# Design review: a nanobody against sporulation protein YqfC

The target is sporulation protein YqfC from *Cellulosilyticum*: MIKPNKKNKLAKINLREQVAKGLDIPTEVMSNVPVIKLSGNKEISIENFISLVEYTPQKVRLNTRCGLLIIDGVALEAKSMTAERMLIKGTILQVAFAI

The starting nanobody, numbered sequentially rather than by an antibody scheme: QVQLVESGGGLVQAGDSLRLSCAASGRTDSTLAAGWFRQALGKEREFVAVIYLFIDRTYYTDSVKGRFTISRDNAKNTVYLQMNSLKPEDTAVYYCARATNVNAKRGYTVEGMDYWGQGTQVTVSS

The predicted pose of the binder on its target:
């Protein structure tokens, strides 16, 4: 039997517990929706995604609270990825949600 | 349909080094992260290290930081764990694992892994 890792418990933010402790809660955490920024058609930044599920030079798919975010393009390449932000460069052809 | 095979385990003395290898075969292009986990006798399987297969990011459990290094050779579909300055408390069966999903909040858990190897025993004597 496999038990949950402590990191998973820490990654799941309990808003009630944080409010009870008097901690500041960032706006992005409270909204929990993806924030997408395009720089022309050559760079896309995605914040507040849940997980990366597909990554190829033509297609990047991210689970988000608003559904599956699909980025179609050419020569797509991840330039950075933190716990909640991903920066992709390449030629972006389409950005869509599949709900 | 990803198969993982660990090698490199064995019996060593405290202070020694070992290098574990995990060769992957099958539909490996769908995997986005690879990791090492370990299970000591009578204990739960625990996270040791993870590497992303598409960007240079690694994470380690605190007890191995500075001593263990995870690395990858994507051309060989192989992930390594270099274990230096081994201690008796590192004694465990070591498992490699791969995930098709990378959680944004660094969820490096057993439940987050989709494919597992059979494990290789590492024993560190005093």
């Amino acid at each position: 039997m496999i038990k949950p890792n402590k990191k998973n418990k820490l990654a799941k933010i309990n808003l009630r517990e944080q409010v009870a402790k008097g901690l500041d809660i960032p706006t992005e955490v409270m909204s929990n929706v993806p924030v997408i920024k395009l720089s022309g058609n050559k760079e896309i930044s995605i914040e507040n995604f849940i997980s990366l599920v597909e990554y190829t030079p033509q297609k990047v798919r991210l689970n988000t609270r608003c559904g599956l975010l699909i980025i179609d393009g050419v020569a797509l390449e991840a330039k950075s990825m933190t716990a909640e932000r991903m920066l992709i460069k390449g030629t972006i052809l389409q950005v869509a949600f599949a709900i | 349909q990803v198969q993982l095979v660990e090698s490199g385990g064995g019996l060593v003395q405290a202070g020694d080094s070992l290098r574990l290898s995990c060769a992957a075969s099958g539909r490996t292009d769908s995997t986005l992260a690879a990791g090492w986990f370990r299970q000591a006798l009578g204990k739960e399987r625990e996270f040791v290290a993870v590497i992303y297969l598409f960007i240079d990011r690694t994470y380690y459990t605190d007890s191995v930081k500075g001593r263990f290094t995870i690395s990858r050779d994507n051309a060989k579909n192989t992930v390594y764990l270099q274990m230096n300055s081994l201690k008796p408390e590192d004694t465990a069966v070591y498992y490699c694992a791969r995930a098709t999903n990378v959680n944004a909040k660094r969820g490096y858990t057993v439940e987050g892994m989709d494919y597992w190897g059979q494990g290789t025993q590492v024993t560190v004597s005093s």

All structures and all effects of sequence changes described here are computed predictions, not measurements.

## Mutant 1

With p.Leu32Phe + p.Thr100Asp + p.Asn103Thr, predicted binding is greatly reduced relative to the starting design, which remains the incumbent. Binder Leu32, in CDR1, originally rests against target Leu52 and Val53, while CDR3 residues Thr100 and Asn103 only graze the same strand. The mutant has no reliable placement on the target. A bulkier ring or a new charge may fit that hydrophobic patch poorly, but their effects cannot be separated.

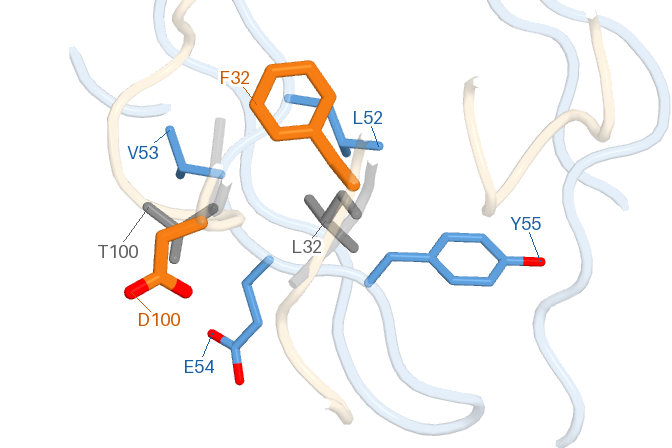
Substitutions p.Leu32Phe + p.Thr100Asp are overlaid on the earlier pose, with old side chains gray, new ones orange and target Leu52 to Tyr55 blue. Dashes in these pictures mark polar contacts in a single prediction; the description keeps to bonds found in a majority of the models.

## Mutant 2

The combination p.Leu32Ile + p.Arg106Gln + p.Glu111Ile comes out far behind in the prediction. No dependable complex emerges. In the incumbent, CDR3 residues Arg106 and Glu111 make no lasting target contact, so suspicion falls on binder position 32, where isoleucine branches closer to the backbone and may meet target Leu52 and Val53 less well. Indirect effects on CDR3 are also possible.

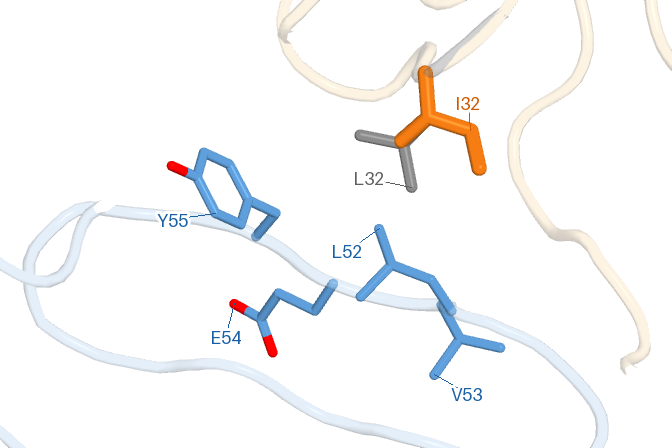
Substitution p.Leu32Ile is superimposed on the earlier pose beside target Leu52 to Tyr55.

## Mutant 3

Predicted affinity falls sharply with p.Phe54Gln + p.Ile55Leu + p.Val110Ile. In the incumbent's CDR2, Phe54 lies against target Leu52, Tyr55, Ala78 and Met81, and Ile55 against target Ala78 and Ser80. Binder Val110 has no regular partner. The mutant cannot be placed with confidence, plausibly because polar glutamine is a poor replacement for an aromatic ring in such nonpolar surroundings.

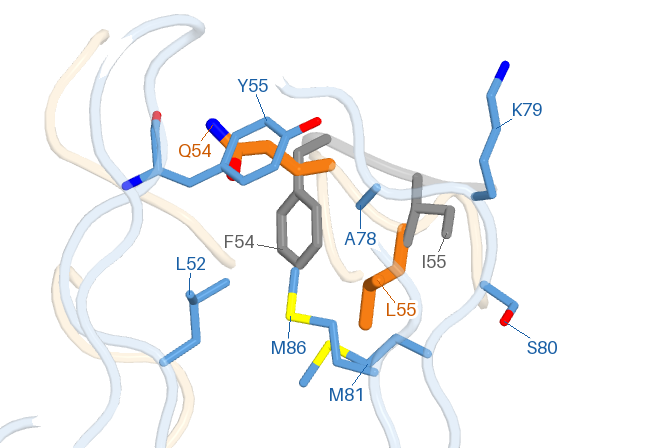
Substitutions p.Phe54Gln + p.Ile55Leu appear on the earlier pose near target Leu52, Tyr55 and Ala78 to Met81.

## Mutant 4

The set p.Leu32Phe + p.Gly107Asp + p.Glu111Leu is predicted to be very harmful. Neither Gly107 nor Glu111 in CDR3 steadily touches the target beforehand, and the mutant's position is uncertain. Phe32 now accompanies a large loss in two different combinations, suggesting that target Leu52 and Val53 accommodate leucine better, although removing a flexible glycine could also distort CDR3.

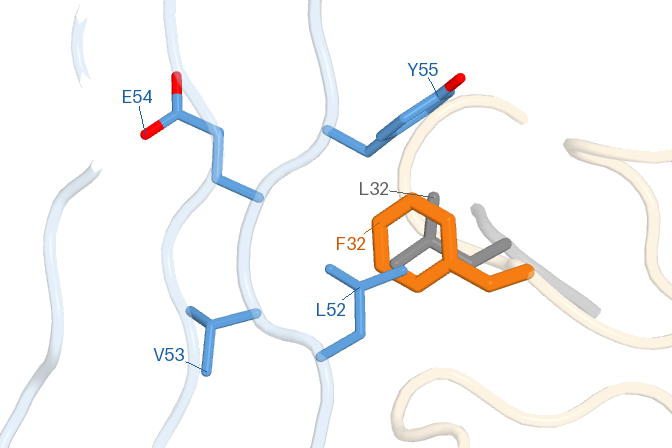
Substitution p.Leu32Phe is shown with target Leu52, Val53, Glu54 and Tyr55.

## Mutant 5

After p.Ala104Trp + p.Lys105Leu + p.Arg106Ile, predicted binding is much reduced. Incumbent Ala104, in CDR3, touches target Phe49 and shares a backbone hydrogen bond with target Ile50, while binder Lys105 brushes target Ala83. No credible arrangement replaces these contacts. Tryptophan may be too large here, or exchanging two positive charges for hydrophobic side chains may unsettle the loop.

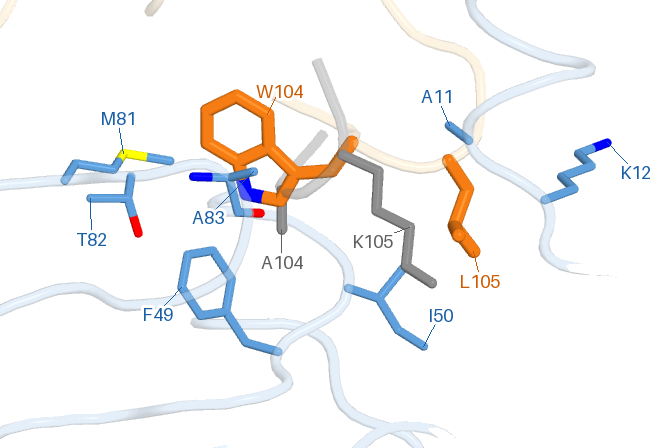
Substitutions p.Ala104Trp + p.Lys105Leu are laid onto the earlier pose near target Phe49, Ile50 and Met81 to Ala83.

## Mutant 6

With p.Arg57Lys + p.Ala104Met + p.Lys105Arg, predicted binding is improved, and this mutant becomes the incumbent. The binder shifts on the target. Its Met104 gives up alanine's contacts with target Phe49 and Ile50 and lies along target Met81, Thr82 and Ala83. Binder Arg105 rests on target Ala83 and hydrogen-bonds to the backbone of that residue and of Phe49.

In CDR2, Lys57 keeps the hydrogen bond to the backbone of target Met81 but drops arginine's other contacts, and binder Phe54 and Ile55 lose touch with target Ala78. The CDR3 gains probably outweigh these losses: flexible methionine can follow a surface, and arginine can reach several backbone carbonyls.

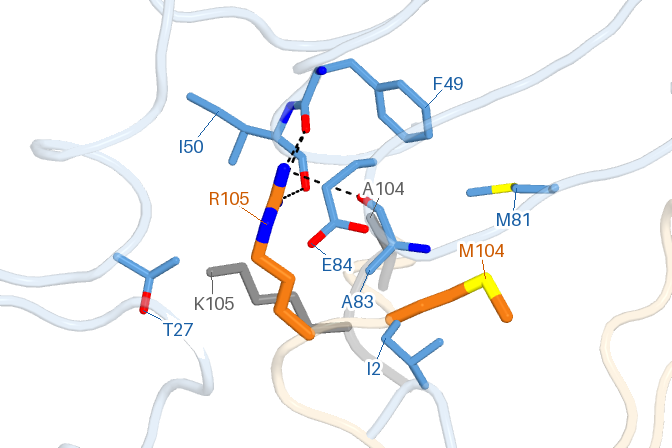
Substitutions p.Ala104Met + p.Lys105Arg are shown with target Phe49, Ile50, Met81, Ala83 and Glu84.

## Mutant 7

The mutant carrying p.Lys57Trp + p.Val102Thr + p.Asn103Phe lands far behind the new incumbent in the prediction. It settles into no convincing pose. Tryptophan removes the lysine that bonds to target Met81, and phenylalanine adds bulk where binder Asn103 skims target Ile50 and Ser51. Threonine could in principle keep the backbone pairing of binder Val102 with target Leu52, but none of the three can be cleared.

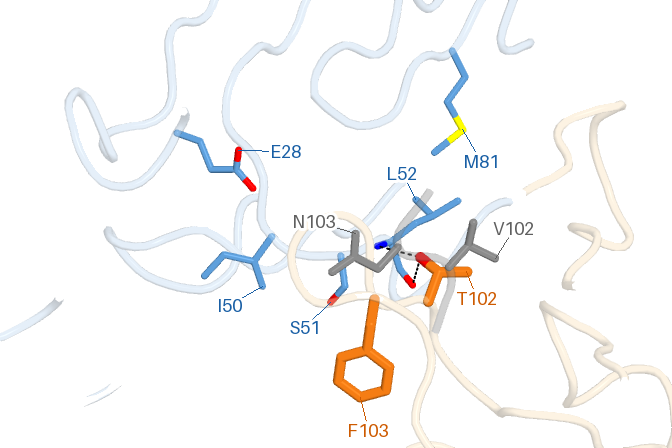
Substitutions p.Val102Thr + p.Asn103Phe appear beside target Ile50, Ser51, Leu52 and Met81.

## Mutant 8

Predicted affinity rises with p.Asn101Ile + p.Tyr108Ser + p.Met113Tyr, and all three CDR3 substitutions are carried forward. Binder Ile101 loses asparagine's hydrogen bond to target Ser51 but stays against target Val53, a natural partner for an aliphatic side chain. The pose shifts, so that binder Ile55 regains target Ala78 while binder Leu32 leaves target Val53. Binder positions 108 and 113 have no stable contact before or after, and the contacts alone do not clearly explain the gain.

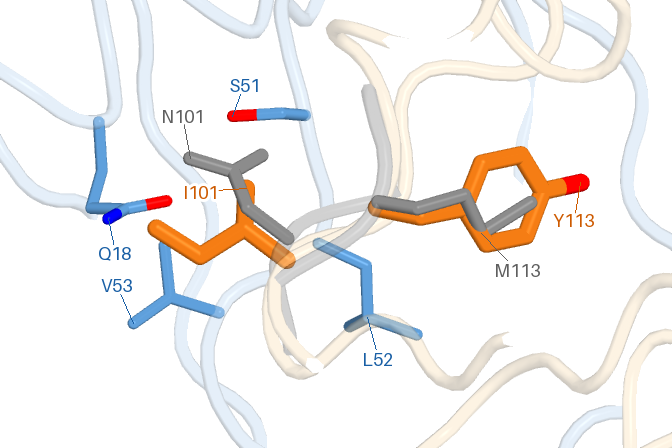
Substitutions p.Asn101Ile + p.Met113Tyr are shown near target Gln18 and Ser51 to Val53, with the old binder laid onto the new pose.

## Mutant 9

The combination p.Ile55Leu + p.Thr100Glu + p.Arg106Tyr comes out ahead in the prediction and takes over as incumbent. Binder Leu55 adds target Lys79 to the existing contacts with Ala78, Ser80 and Met81. Where binder Arg106 only grazed target Leu23 and Asp24, Tyr106 leans on target Val19 and hydrogen-bonds to Asp24, a pairing that suits a ring with a polar tip. Binder Glu100 remains peripheral, near target Arg16, Leu52 and Val53.

Elsewhere, binder Ile101 gains a backbone hydrogen bond to target Arg16 and contact with Ala20, and binder Asn103 bonds to the backbone of target Val19. Closer engagement of this target helix plausibly explains the gain, though no substitution is isolated.

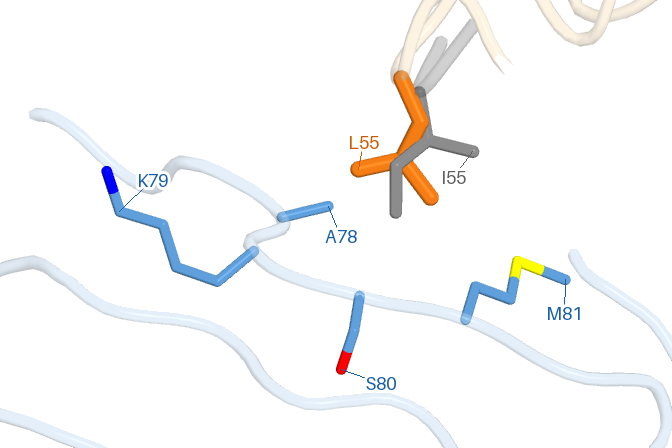
Substitution p.Ile55Leu is shown against target Ala78, Lys79, Ser80 and Met81.

## Mutant 10

Together, p.Phe54Asn + p.Ile101Leu + p.Tyr106Leu are predicted to be severely harmful. The complex becomes indeterminate. Asparagine removes the ring that covers target Leu52, Tyr55 and Met81, and Leu106 cannot reproduce tyrosine's hydrogen bond to target Asp24. Either loss could matter, so the milder change at binder position 101, beside target Ala20 and Val53, cannot be judged.

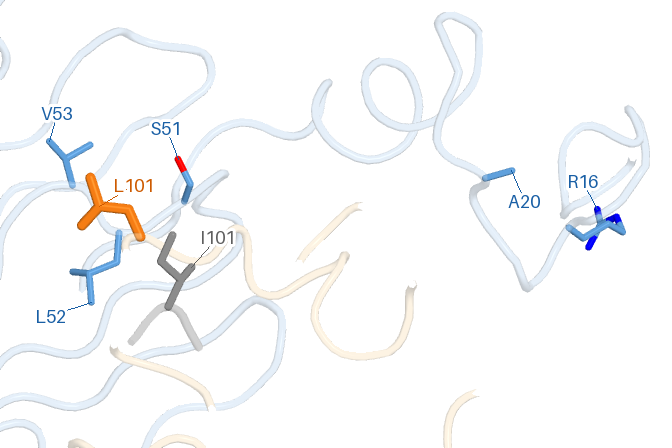
Substitution p.Ile101Leu appears among target Arg16, Ala20 and Ser51 to Val53.

## Mutant 11

Predicted binding drops steeply with p.Phe54Leu + p.Ala99Gly + p.Tyr113Asp. No trustworthy pose remains. Binder Ala99 and Tyr113 only brush target Arg16, making Phe54 the one substantial contact altered. Even hydrophobic leucine may be unable to replace its broad ring, although glycine could also loosen the base of CDR3.

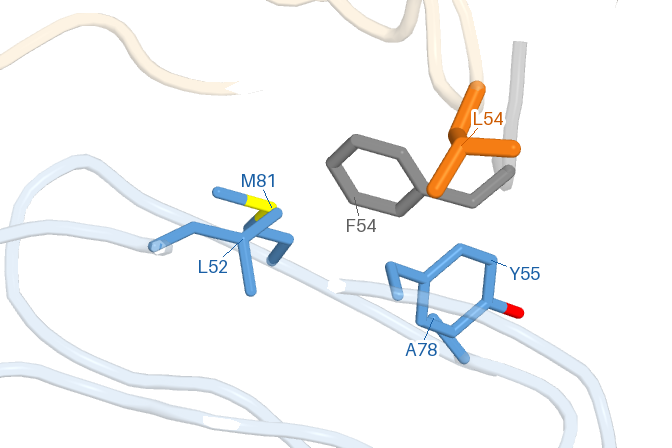
Substitution p.Phe54Leu is shown with target Leu52, Tyr55, Ala78 and Met81.

## Mutant 12

With p.Met104Ser + p.Glu111Met + p.Tyr113Ile, the design falls far behind in the prediction. In the incumbent, Met104 spans target Met81 to Ala83, Glu111 now rests against target Leu15, and Tyr113 is marginal. The mutant has no well-defined placement. Serine is probably too short to cover methionine's surface, and the other two substitutions may disturb the loop beside the target helix.

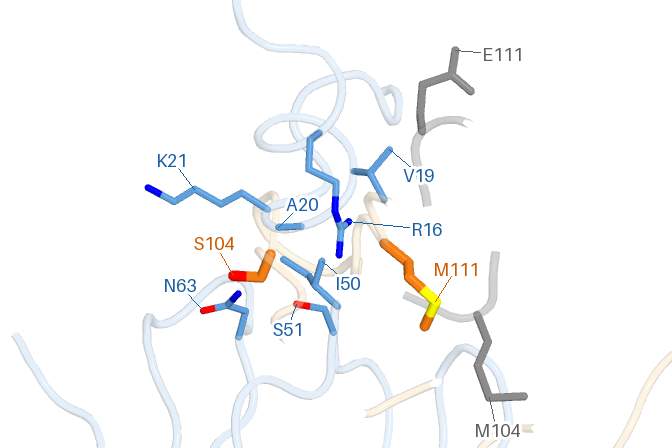
Substitutions p.Met104Ser + p.Glu111Met are overlaid on the earlier pose, with target Arg16, Val19, Ala20, Ile50 and Ser51 drawn.

## Mutant 13

The set p.Leu32Ile + p.Tyr106Trp + p.Gly112Tyr greatly reduces predicted binding. The nanobody adopts a different pose, with its residue 32 moving from target Leu52 to Met81, Thr82 and Ala83. Binder Trp106 leaves target Val19 and Asp24 for Tyr55, Thr56, Pro57 and Glu77, with hydrogen bonds to target Leu76 and Glu77. Binder Tyr112 finds no steady partner, whereas glycine lay close to target Arg16 and Val19. Added bulk may crowd that helix, and tryptophan's new contacts evidently do not compensate.

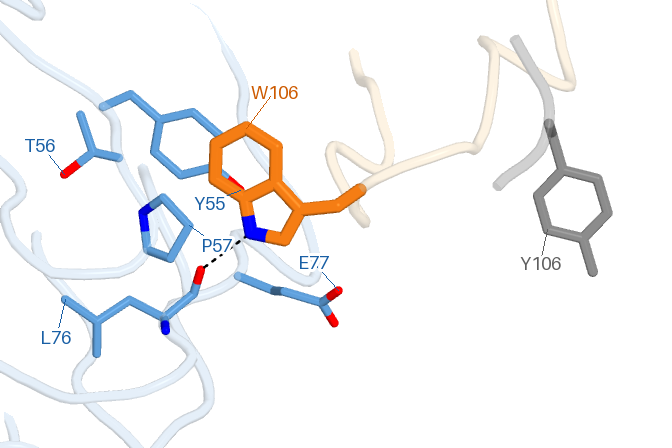
Substitution p.Tyr106Trp is shown near target Tyr55 to Pro57, Leu76 and Glu77, with the old binder laid onto the new pose.

## Mutant 14

Predicted affinity falls with p.Leu55Ile + p.Ala99Gly + p.Glu100Leu, though less drastically than in the preceding mutant. Returning binder position 55 to isoleucine loses target Lys79 while keeping Ala78, Ser80 and Met81. Binder positions 99 and 100 both lose their faint contact with target Arg16. The result fits a preference for Leu55, but removing a negative charge near that arginine may also contribute.

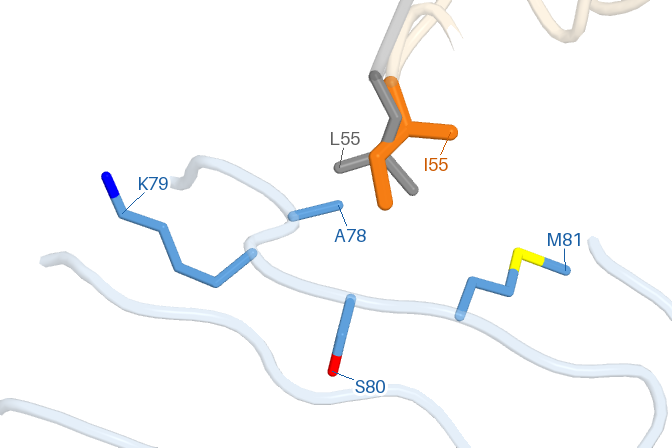
Substitution p.Leu55Ile is drawn beside target Ala78 to Met81.

## Mutant 15

The combination p.Asn103Arg + p.Arg105Leu + p.Gly112Ser is predicted to be highly harmful. Incumbent Asn103 hydrogen-bonds to the backbone of target Val19 and Ile50. Binder Arg105 bonds to the backbone of target Phe49, Ile50 and Ala83 and also lies against target Ile25. Leucine's side chain cannot donate these bonds, and arginine may be too long for position 103, which could explain why no reliable complex forms. Ser112 has no separable effect.

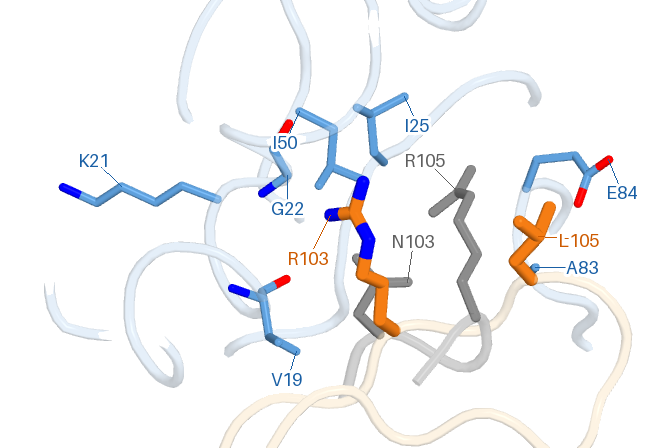
Substitutions p.Asn103Arg + p.Arg105Leu are superimposed on the earlier pose near target Val19, Ile25, Ile50 and Ala83.

## Mutant 16

After p.Leu55Asp + p.Tyr106Leu + p.Gly112Phe, predicted binding is far weaker. The pose is unresolved, and each substitution offers a possible reason. Asp55 puts a charge where leucine covered target Ala78 to Met81, Leu106 lacks the hydroxyl for target Asp24, and Phe112 brings a large ring close to target Arg16 and Val19.

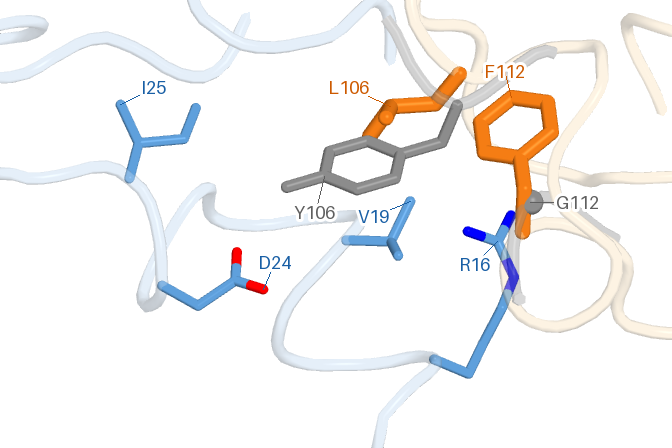
Substitutions p.Tyr106Leu + p.Gly112Phe appear on the earlier pose with target Arg16, Val19, Asp24 and Ile25.

## Mutant 17

The mutant with p.Leu55Met + p.Asn103Asp + p.Arg105Leu trails the incumbent by a wide margin in the prediction. It cannot be confidently positioned. Aspartate keeps the size of binder Asn103 but cannot donate a hydrogen bond, and Leu105 again removes arginine's donors. Lost bonds to the target backbone around Ile50 seem a likelier cause than the conservative change at binder position 55.

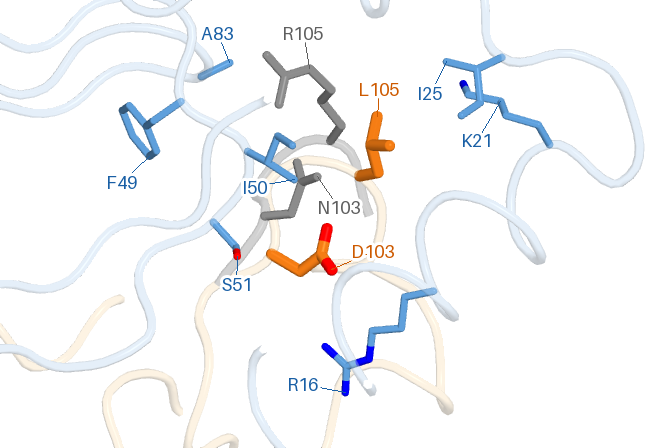
Substitutions p.Asn103Asp + p.Arg105Leu are shown with target Ile25, Phe49, Ile50, Ser51 and Ala83.

## Mutant 18

With p.Leu55Ile + p.Asn103Ser + p.Asp114Leu, predicted affinity falls heavily, and the incumbent stands. No clear binding mode survives. Leucine removes the salt bridge between binder Asp114 and target Arg16, and Ser103 may be too short to link the backbones of target Val19 and Ile50. Earlier designs hold a pose with Ile55, so the CDR3 substitutions are the stronger suspects.

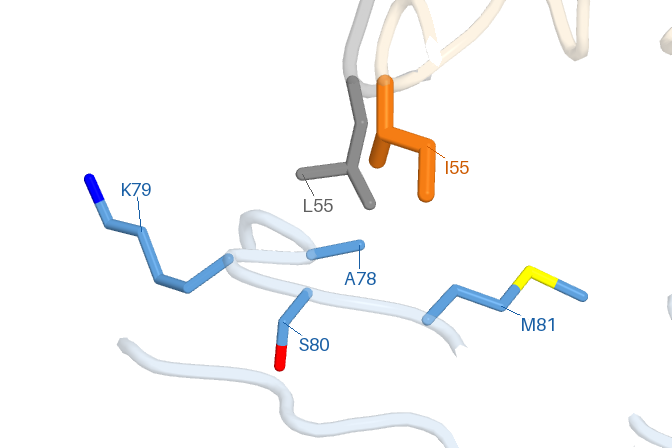
Substitution p.Leu55Ile appears alongside target Ala78, Lys79, Ser80 and Met81.

## The resulting design

Mutant 9 is the overall best, far ahead of the start in the prediction and with a confidently modelled interface. It accumulates p.Ile55Leu + p.Arg57Lys + p.Thr100Glu + p.Asn101Ile + p.Ala104Met + p.Lys105Arg + p.Arg106Tyr + p.Tyr108Ser + p.Met113Tyr.

Its sequence is: QVQLVESGGGLVQAGDSLRLSCAASGRTDSTLAAGWFRQALGKEREFVAVIYLFLDKTYYTDSVKGRFTISRDNAKNTVYLQMNSLKPEDTAVYYCARAEIVNMRYGSTVEGYDYWGQGTQVTVSS

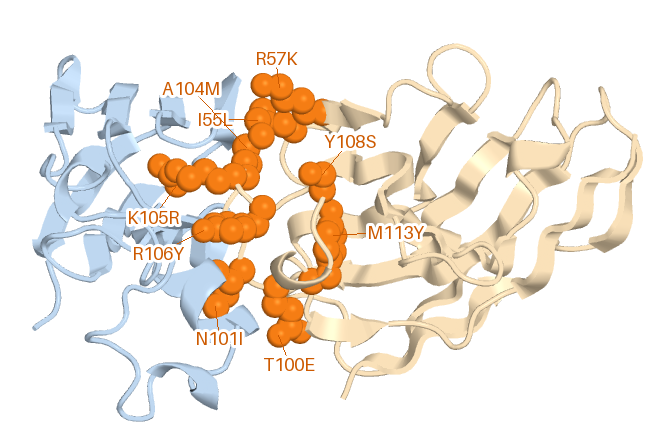
The whole final complex shows the target in pale blue and the binder in pale orange, with side chains that differ from the start as orange spheres.

## What this target wants from a binder

Because substitutions always come in threes, preferences at single positions are inferences. Over the target's strands, the predictions favor hydrophobic cover: binder Leu32 on target Leu52, aromatic Phe54 across target Leu52, Tyr55 and Met81, and Leu55 along target Ala78 to Met81. Long, flexible Met104 continues that cover to target Ala83, and Ile101 bridges target Val53 and Ala20.

They also favor hydrogen bonds to the target's backbone, from the donor side chains of binder Lys57, Asn103 and Arg105 and from the main chain of Val102. Around the target helix, the favored design places Tyr106 on target Val19 and Asp24, Glu111 against target Leu15, and acidic Asp114 opposite target Arg16.

The predictions disfavor combinations that replace binder Leu32, remove the ring at 54, put a charge at 55, shrink Met104 to serine or add bulk at Gly112. The same holds for those that give up the polar contacts of binder Asn103, Arg105, Tyr106 or Asp114, so extra hydrophobicity is best avoided where it costs one of those bonds.